# Designing a minibinder against ATP synthase subunit delta

The target is ATP synthase subunit delta from Alphaproteobacteria.

Target sequence: MKTSKNKISRILALAFFESERKEKIRRQYLLALQKIVFMIDQAPKFYSFLVSPMFSIEEKEVFFSISKTPKSVLFFLRLIIENKMISHLKEITNHYEELLYASLGKTKATVTVAHSYDISKSMEELLSKKLEKLIQKKAQFIFEIDPTILGGFQLETSDFYLDSSLKKTLADMRNSL

Starting binder: MEEELRKIAEKYLSPEQTEAFMKFFRIWKKKTGKNDIETLSDMIEAYFPPWAPFSKAARELYKALKRALKELS

Here is the predicted structure of the unmutated complex.
């Protein structure tokens, strides 16, 4: 069930990605999708409005005309709404973002750290010099905070995972005894 | 109240966007059965989450709609 939802999200993201080849326009579509996902997550009535059968698809499109949402994004959203897949839109948008960065020779690299103040200076320099050389690709770094790793960092891309956290170091020491 | 809302919307939106805003206000009222104040409140919540980063124009529209809502309630 969850596996088939993830597969459908990848298929839809790829289809929308292939509908436009110009980087500048793809960036505009990504930003529009990200804004809609943000509104779904944060707006009290927006998600309810999008999934409500009370409003026709045409009436929902009037709402998006107020914000000048790109026509191709509106068409895509219409398909998502008609197929009752709004709950997948966040996954679809994340896959679209990955496709865009891959087309630019970049990979999305998520860096998890224990505290926000651990990132600001020497960690970024270290990551730039070592990780891009190691993965032999340019990276777009996204930072996340998880205090449970205690210290250090974790790095994840679609193809690569490195755990250099204090949590792992302590676990390895325990197991080696 | 529609005339006041149109005047506010016209300050920040193009003519086409303004007509879409006013059309949506009427649709929302009709479908929900709510009055003008309740409809404006719902539209503000649906359009402007309180912590979203917005353009300067969108933030000014939000402030103007919030002021109008306070004055009418």
């Amino acid at each position: 069930m969850k596996t088939s939802k993830n597969k459908i999200s990848r298929i839809l993201a790829l289809a929308f990605f292939e509908s436009e080849r110009k980087e500048k326009i793809r960036r505009q579509y990504l930003l529009a999708l990200q804004k809609i996902v943000f509104m779904i997550d944060q707006a009290p009535k927006f998600y309810s409005f999008l999934v409500s059968p009370m409003f026709s698809i045409e009436e929902k499109e009037v709402f998006f005309s107020i914000s000048k949402t790109p026509k191709s994004v509106l068409f895509f959203l219409r398909l998502i709404i008609e197929n009752k897949m709004i709950s997948h839109l966040k996954e679809i948008t994340n896959h679209y973002e990955e496709l865009l960065y891959a087309s630019l020779g970049k990979t999305k690299a998520t860096v998890t750290v224990a505290h926000s103040y651990d990132i600001s200076k020497s960690m970024e320099e270290l990551l730039s010099k070592k990780l891009e050389k190691l993965i032999q690709k340019k990276a777009q770094f996204i930072f996340e905070i998880d205090p449970t790793i205690l210290g250090g960092f974790q790095l994840e891309t679609s193809d690569f995972y490195l755990d250099s956290s204090l949590k792992k170091t302590l676990a390895d020491m325990r197991n080696s005894l | 109240m529609e005339e006041e809302l149109r005047k506010i919307a016209e300050k920040y939106l193009s003519p086409e966007q303004t007509e879409a805003f006013m059309k949506f206000f009427r649709i929302w009222k009709k479908k929900t059965g709510k009055n003008d104040i309740e409809t404006l409140s719902d539209m503000i919540e649906a359009y402007f989450p309180p912590w979203a980063p917005f353009s300067k124009a969108a933030r000014e529209l939000y402030k103007a709609l919030k002021r109008a809502l306070k004055e009418l309630s």

All structures and binding effects described here are computed, and none has been tested by experiment.

## Helix 4, away from the target

The first step mutates the binder's helix 4 with Leu72Phe, and predicted binding is improved. Neither side chain keeps a lasting contact with the target, so the contacts do not explain the gain. This variant becomes the current lead.

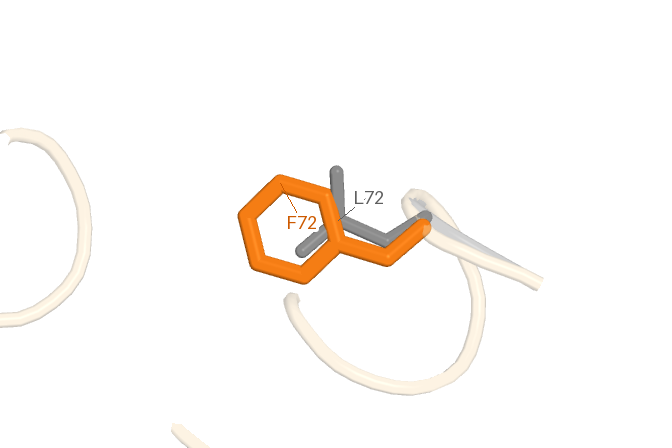
Leu72Phe, with the old side chain gray and the new one orange; target residues, blue in close-ups, are too distant to appear here. Here and below, any dashes link polar atoms that lie close in one sampled model; some don't hold up in repeat predictions, and the text doesn't count them.

## The aromatic residues of helices 2 and 3 and the loop

Tyr47Phe, on binder helix 3, is predicted to strengthen binding. The tyrosine touches only target Phe63, whereas the phenylalanine also reaches Met39, Phe46 and Phe49. This nonpolar patch probably accommodates the ring more easily without a hydroxyl, which is costly to bury. The mutation is kept.

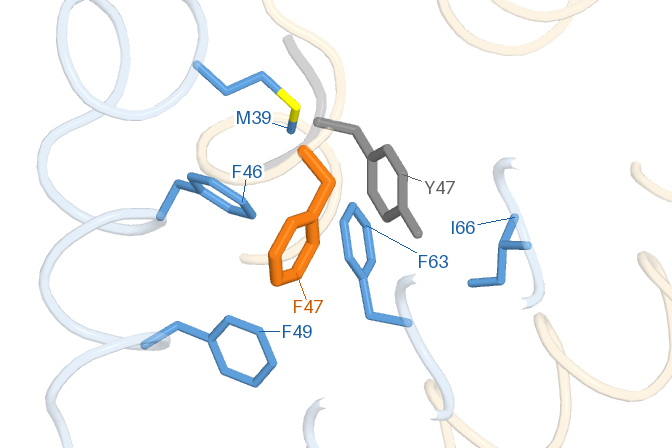
Tyr47Phe among target Met39, Phe46, Phe49, Phe63 and Ile66.

With Trp28Tyr on helix 2, computed binding goes up, and the current lead takes this mutation too. The smaller ring keeps target Phe55 and gives up Phe49. Elsewhere, binder Gln17 and Phe48 settle against target Ile66, and binder Trp51 meets target Met39, so less bulk here may let the rest of the interface seat better.

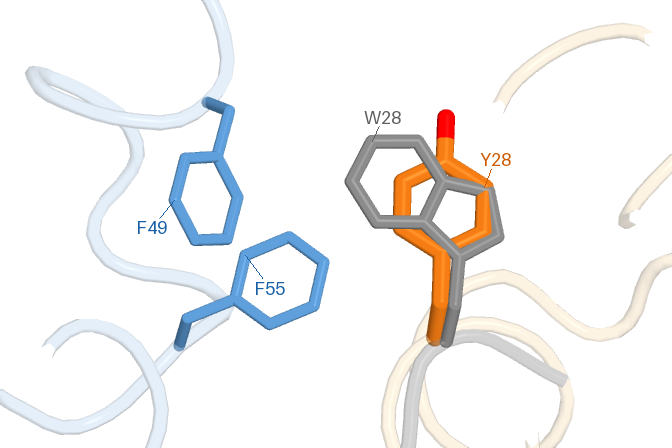
Trp28Tyr beside target Phe49 and Phe55.

At the same position, Tyr28Leu reduces predicted binding. Leucine still meets target Phe55, but binder Gln17 and Phe48 lose their packing against target Ile66, as does binder Lys31 against target Glu59. A single aromatic ring seems the best fit of those tried, and Tyr28 stays.

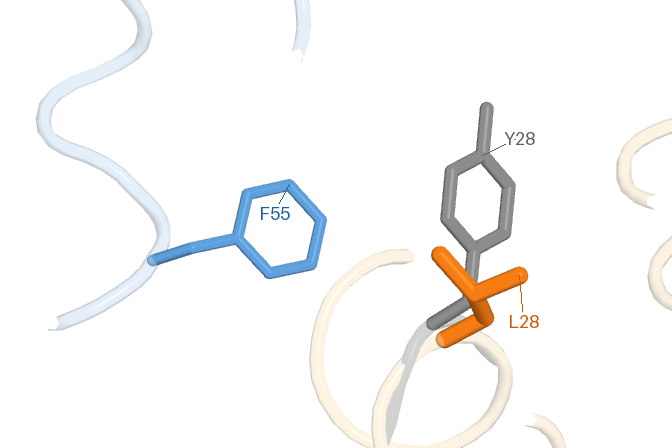
Tyr28Leu next to target Phe55.

Phe54Val, in the loop after helix 3, is predicted to weaken binding sharply and is dropped. The ring rests against target Ser67, while valine touches Lys35 instead, and helix 2 loses some packing against target Glu59, Val62 and Ile66. The larger side chain may help set how the whole binder sits.

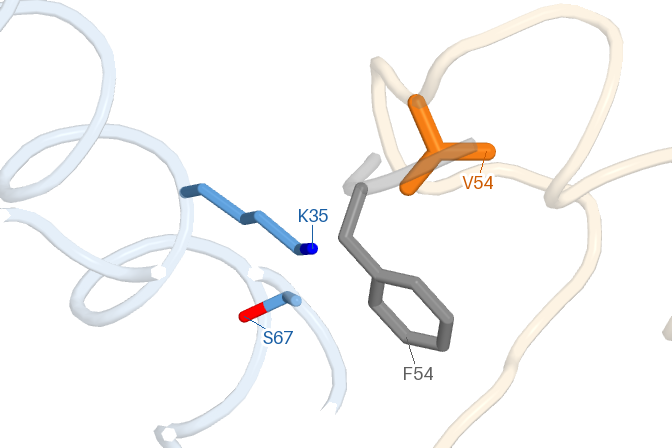
Phe54Val with target Lys35 and Ser67.

Back on helix 3, Phe47Val sends computed binding far down. Valine retains target Phe63 but loses Phe46 and Phe49, apparently being too short to span this aromatic cluster. New contacts from binder Pro50 and Trp51 do not compensate, and the current lead keeps Phe47.

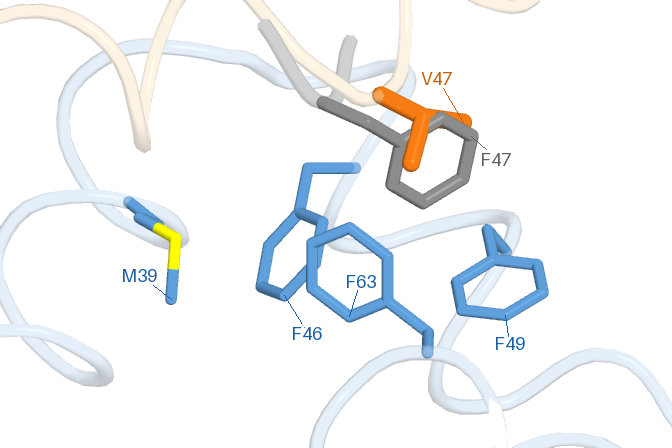
Phe47Val facing target Met39, Phe46, Phe49 and Phe63.

The next step, Phe24Gln on helix 2, greatly reduces predicted binding and is set aside. The phenylalanine lies against target Phe49, Val62, Phe63 and Ile66; with glutamine, the binder cannot be placed reliably. A polar amide is probably a poor match for so greasy a surface.

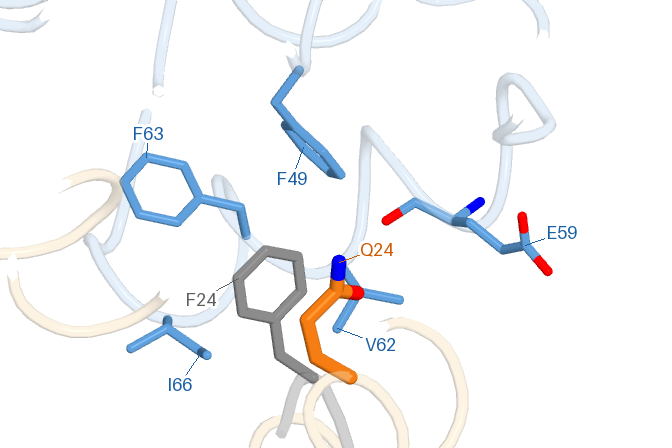
Phe24Gln with target Phe49, Glu59, Val62, Phe63 and Ile66.

Phe47Ile on helix 3 is predicted to weaken binding, though less than valine at this site. Isoleucine likewise holds target Phe63 and misses Phe46 and Phe49. Its extra carbon may help, but a branched aliphatic chain seems unable to match the reach of a flat ring, so Phe47 remains.

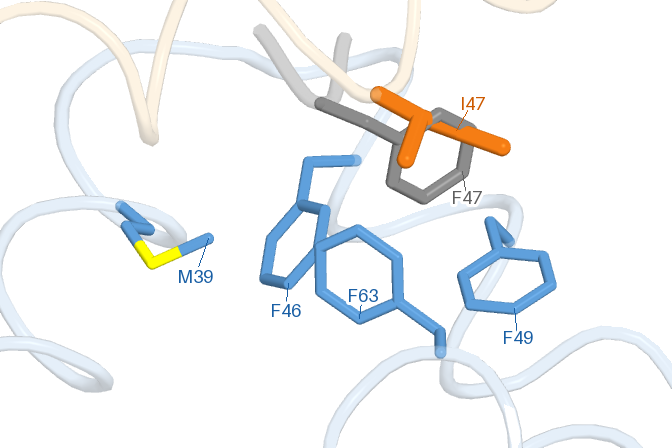
Phe47Ile near target Met39, Phe46, Phe49 and Phe63.

## Charge on helix 3 and packing along helix 2

With Asp42Ser on helix 3, computed binding goes down. The aspartate forms a salt bridge with target Lys45, whereas the short, neutral serine finds no stable partner. Contacts also rearrange around target Ile66, but the lost charge pair is the simplest explanation. Asp42 is retained.

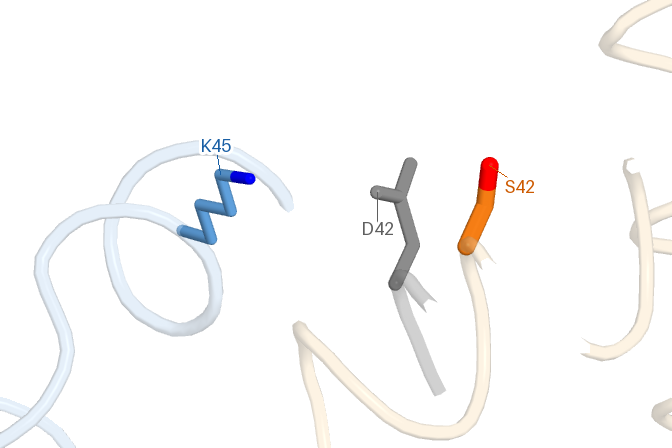
Asp42Ser opposite target Lys45.

Ile27Val removes one carbon from a helix 2 side chain, and predicted binding is greatly reduced. Valine still touches target Phe55 and Glu59 but no longer Val62, and binder Gln17, Lys31 and Trp51 each lose some packing. The isoleucine, which stays, may fill space that helps seat the helix.

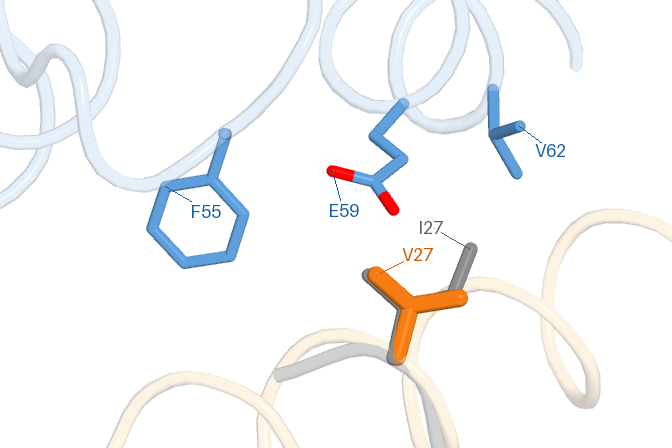
Ile27Val alongside target Phe55, Glu59 and Val62.

A turn earlier on that helix, Phe24Leu improves predicted binding and joins the current lead. Leucine keeps target Phe49, Phe63 and Ile66 while releasing Val62, and binder Tyr28 now reaches target Phe49. A more compact hydrophobic group may leave room for that neighboring ring. Binder Ile27 also parts from target Val62 here, so losing that contact is unlikely to explain the Ile27Val result by itself.

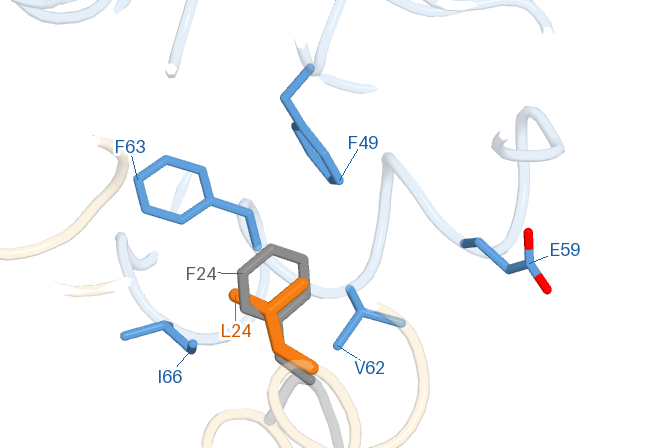
Phe24Leu amid target Phe49, Glu59, Val62, Phe63 and Ile66.

Asp42Arg reverses a charge on helix 3 and is predicted to weaken binding severely. The salt bridge and packing with target Lys45 disappear, the binder shifts, and some contacts with target Phe49 and Ile66 go too. Repulsion from the lysine could explain why arginine costs more than serine. The current lead is unchanged.

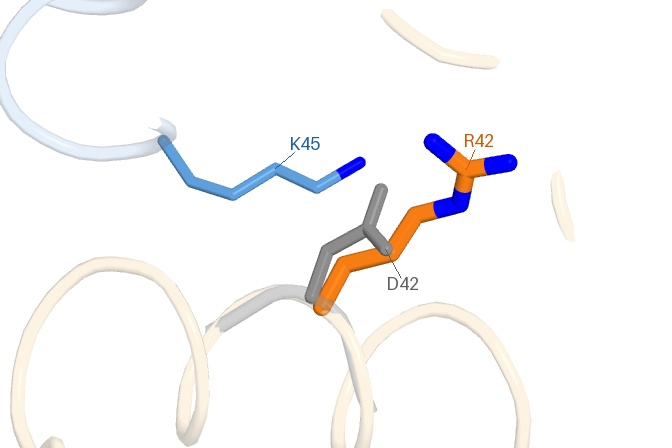
Asp42Arg across from target Lys45.

With Leu24Asn on helix 2, computed binding goes down steeply, so leucine stays. In place of its contacts with target Phe49, Phe63 and Ile66, there is no trustworthy bound arrangement to inspect. Asparagine is close to leucine in size, which points to polarity as the likely problem, as with glutamine.

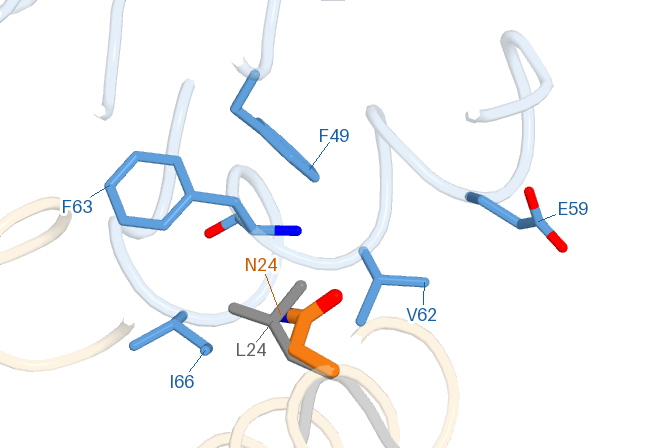
Leu24Asn laid onto the earlier design's pose, with target Phe49, Glu59, Val62, Phe63 and Ile66.

## The loop after helix 3

Phe48Asn, at the start of the loop, reduces predicted binding by a wide margin and is discarded. The ring leans on target Ile66, while asparagine makes no persistent contact. Binder Pro49, Trp51 and Pro53 also lose target Met39, Ala43 and Lys35, respectively, suggesting that the phenylalanine helps position the loop.

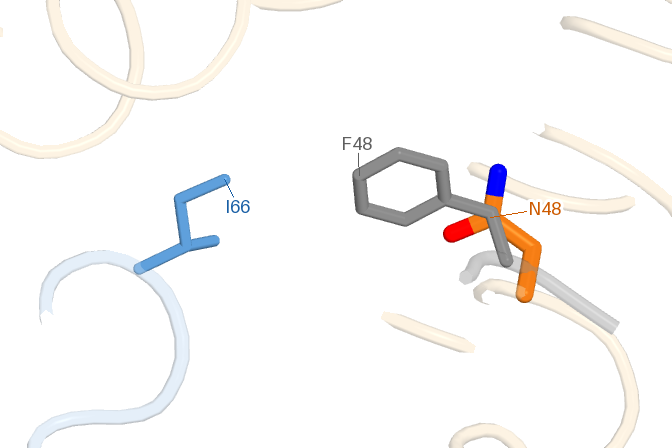
Phe48Asn beside target Ile66.

Further along the loop, Trp51Met is predicted to weaken binding greatly. The broad indole covers target Phe38, Met39, Gln42 and Ala43; methionine keeps only Met39 of these and adds Phe63. Neighboring loop contacts reshuffle, and a thin, flexible chain probably cannot replace the rigid ring surface. Trp51 is kept.

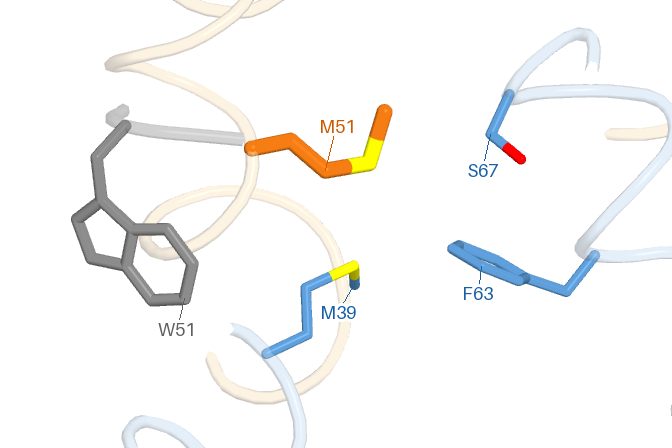
Trp51Met with the old binder laid onto the new pose, near target Met39, Phe63 and Ser67.

## The whole interface

The best design carries Phe24Leu, Trp28Tyr, Tyr47Phe and Leu72Phe. Its predicted binding is greatly improved over the start, and its interface is modeled with confidence.

Final binder: MEEELRKIAEKYLSPEQTEAFMKLFRIYKKKTGKNDIETLSDMIEAFFPPWAPFSKAARELYKALKRALKEFS

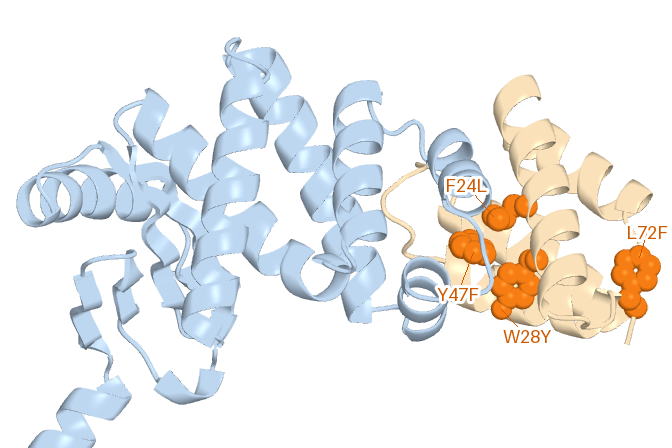
The final complex, with the target pale blue, the binder pale orange and the side chains changed from the start as orange spheres.

The predictions favor a binder that covers the hydrophobic surface formed by target Phe46, Phe49, Phe55, Phe63 and Ile66 with closely sized side chains. On the binder's helices, that means leucine at 24, isoleucine at 27, tyrosine at 28 and phenylalanine at 47. In the loop they favor aromatic residues: binder Phe48 against target Ile66, with binder Trp51 and Phe54 around target Met39. Binder Asp42 and Glu45 supply negative charge for target Lys45, and phenylalanine is preferred at binder position 72 for reasons that remain unclear.

The same predictions argue against polar amides at binder positions 24 and 48, serine or especially arginine at 42, a shorter chain at 27, and nonaromatic replacements at 28, 47, 51 and 54. Bulk alone is a poor guide, since both 24 and 28 fare better with a somewhat smaller side chain than they start with.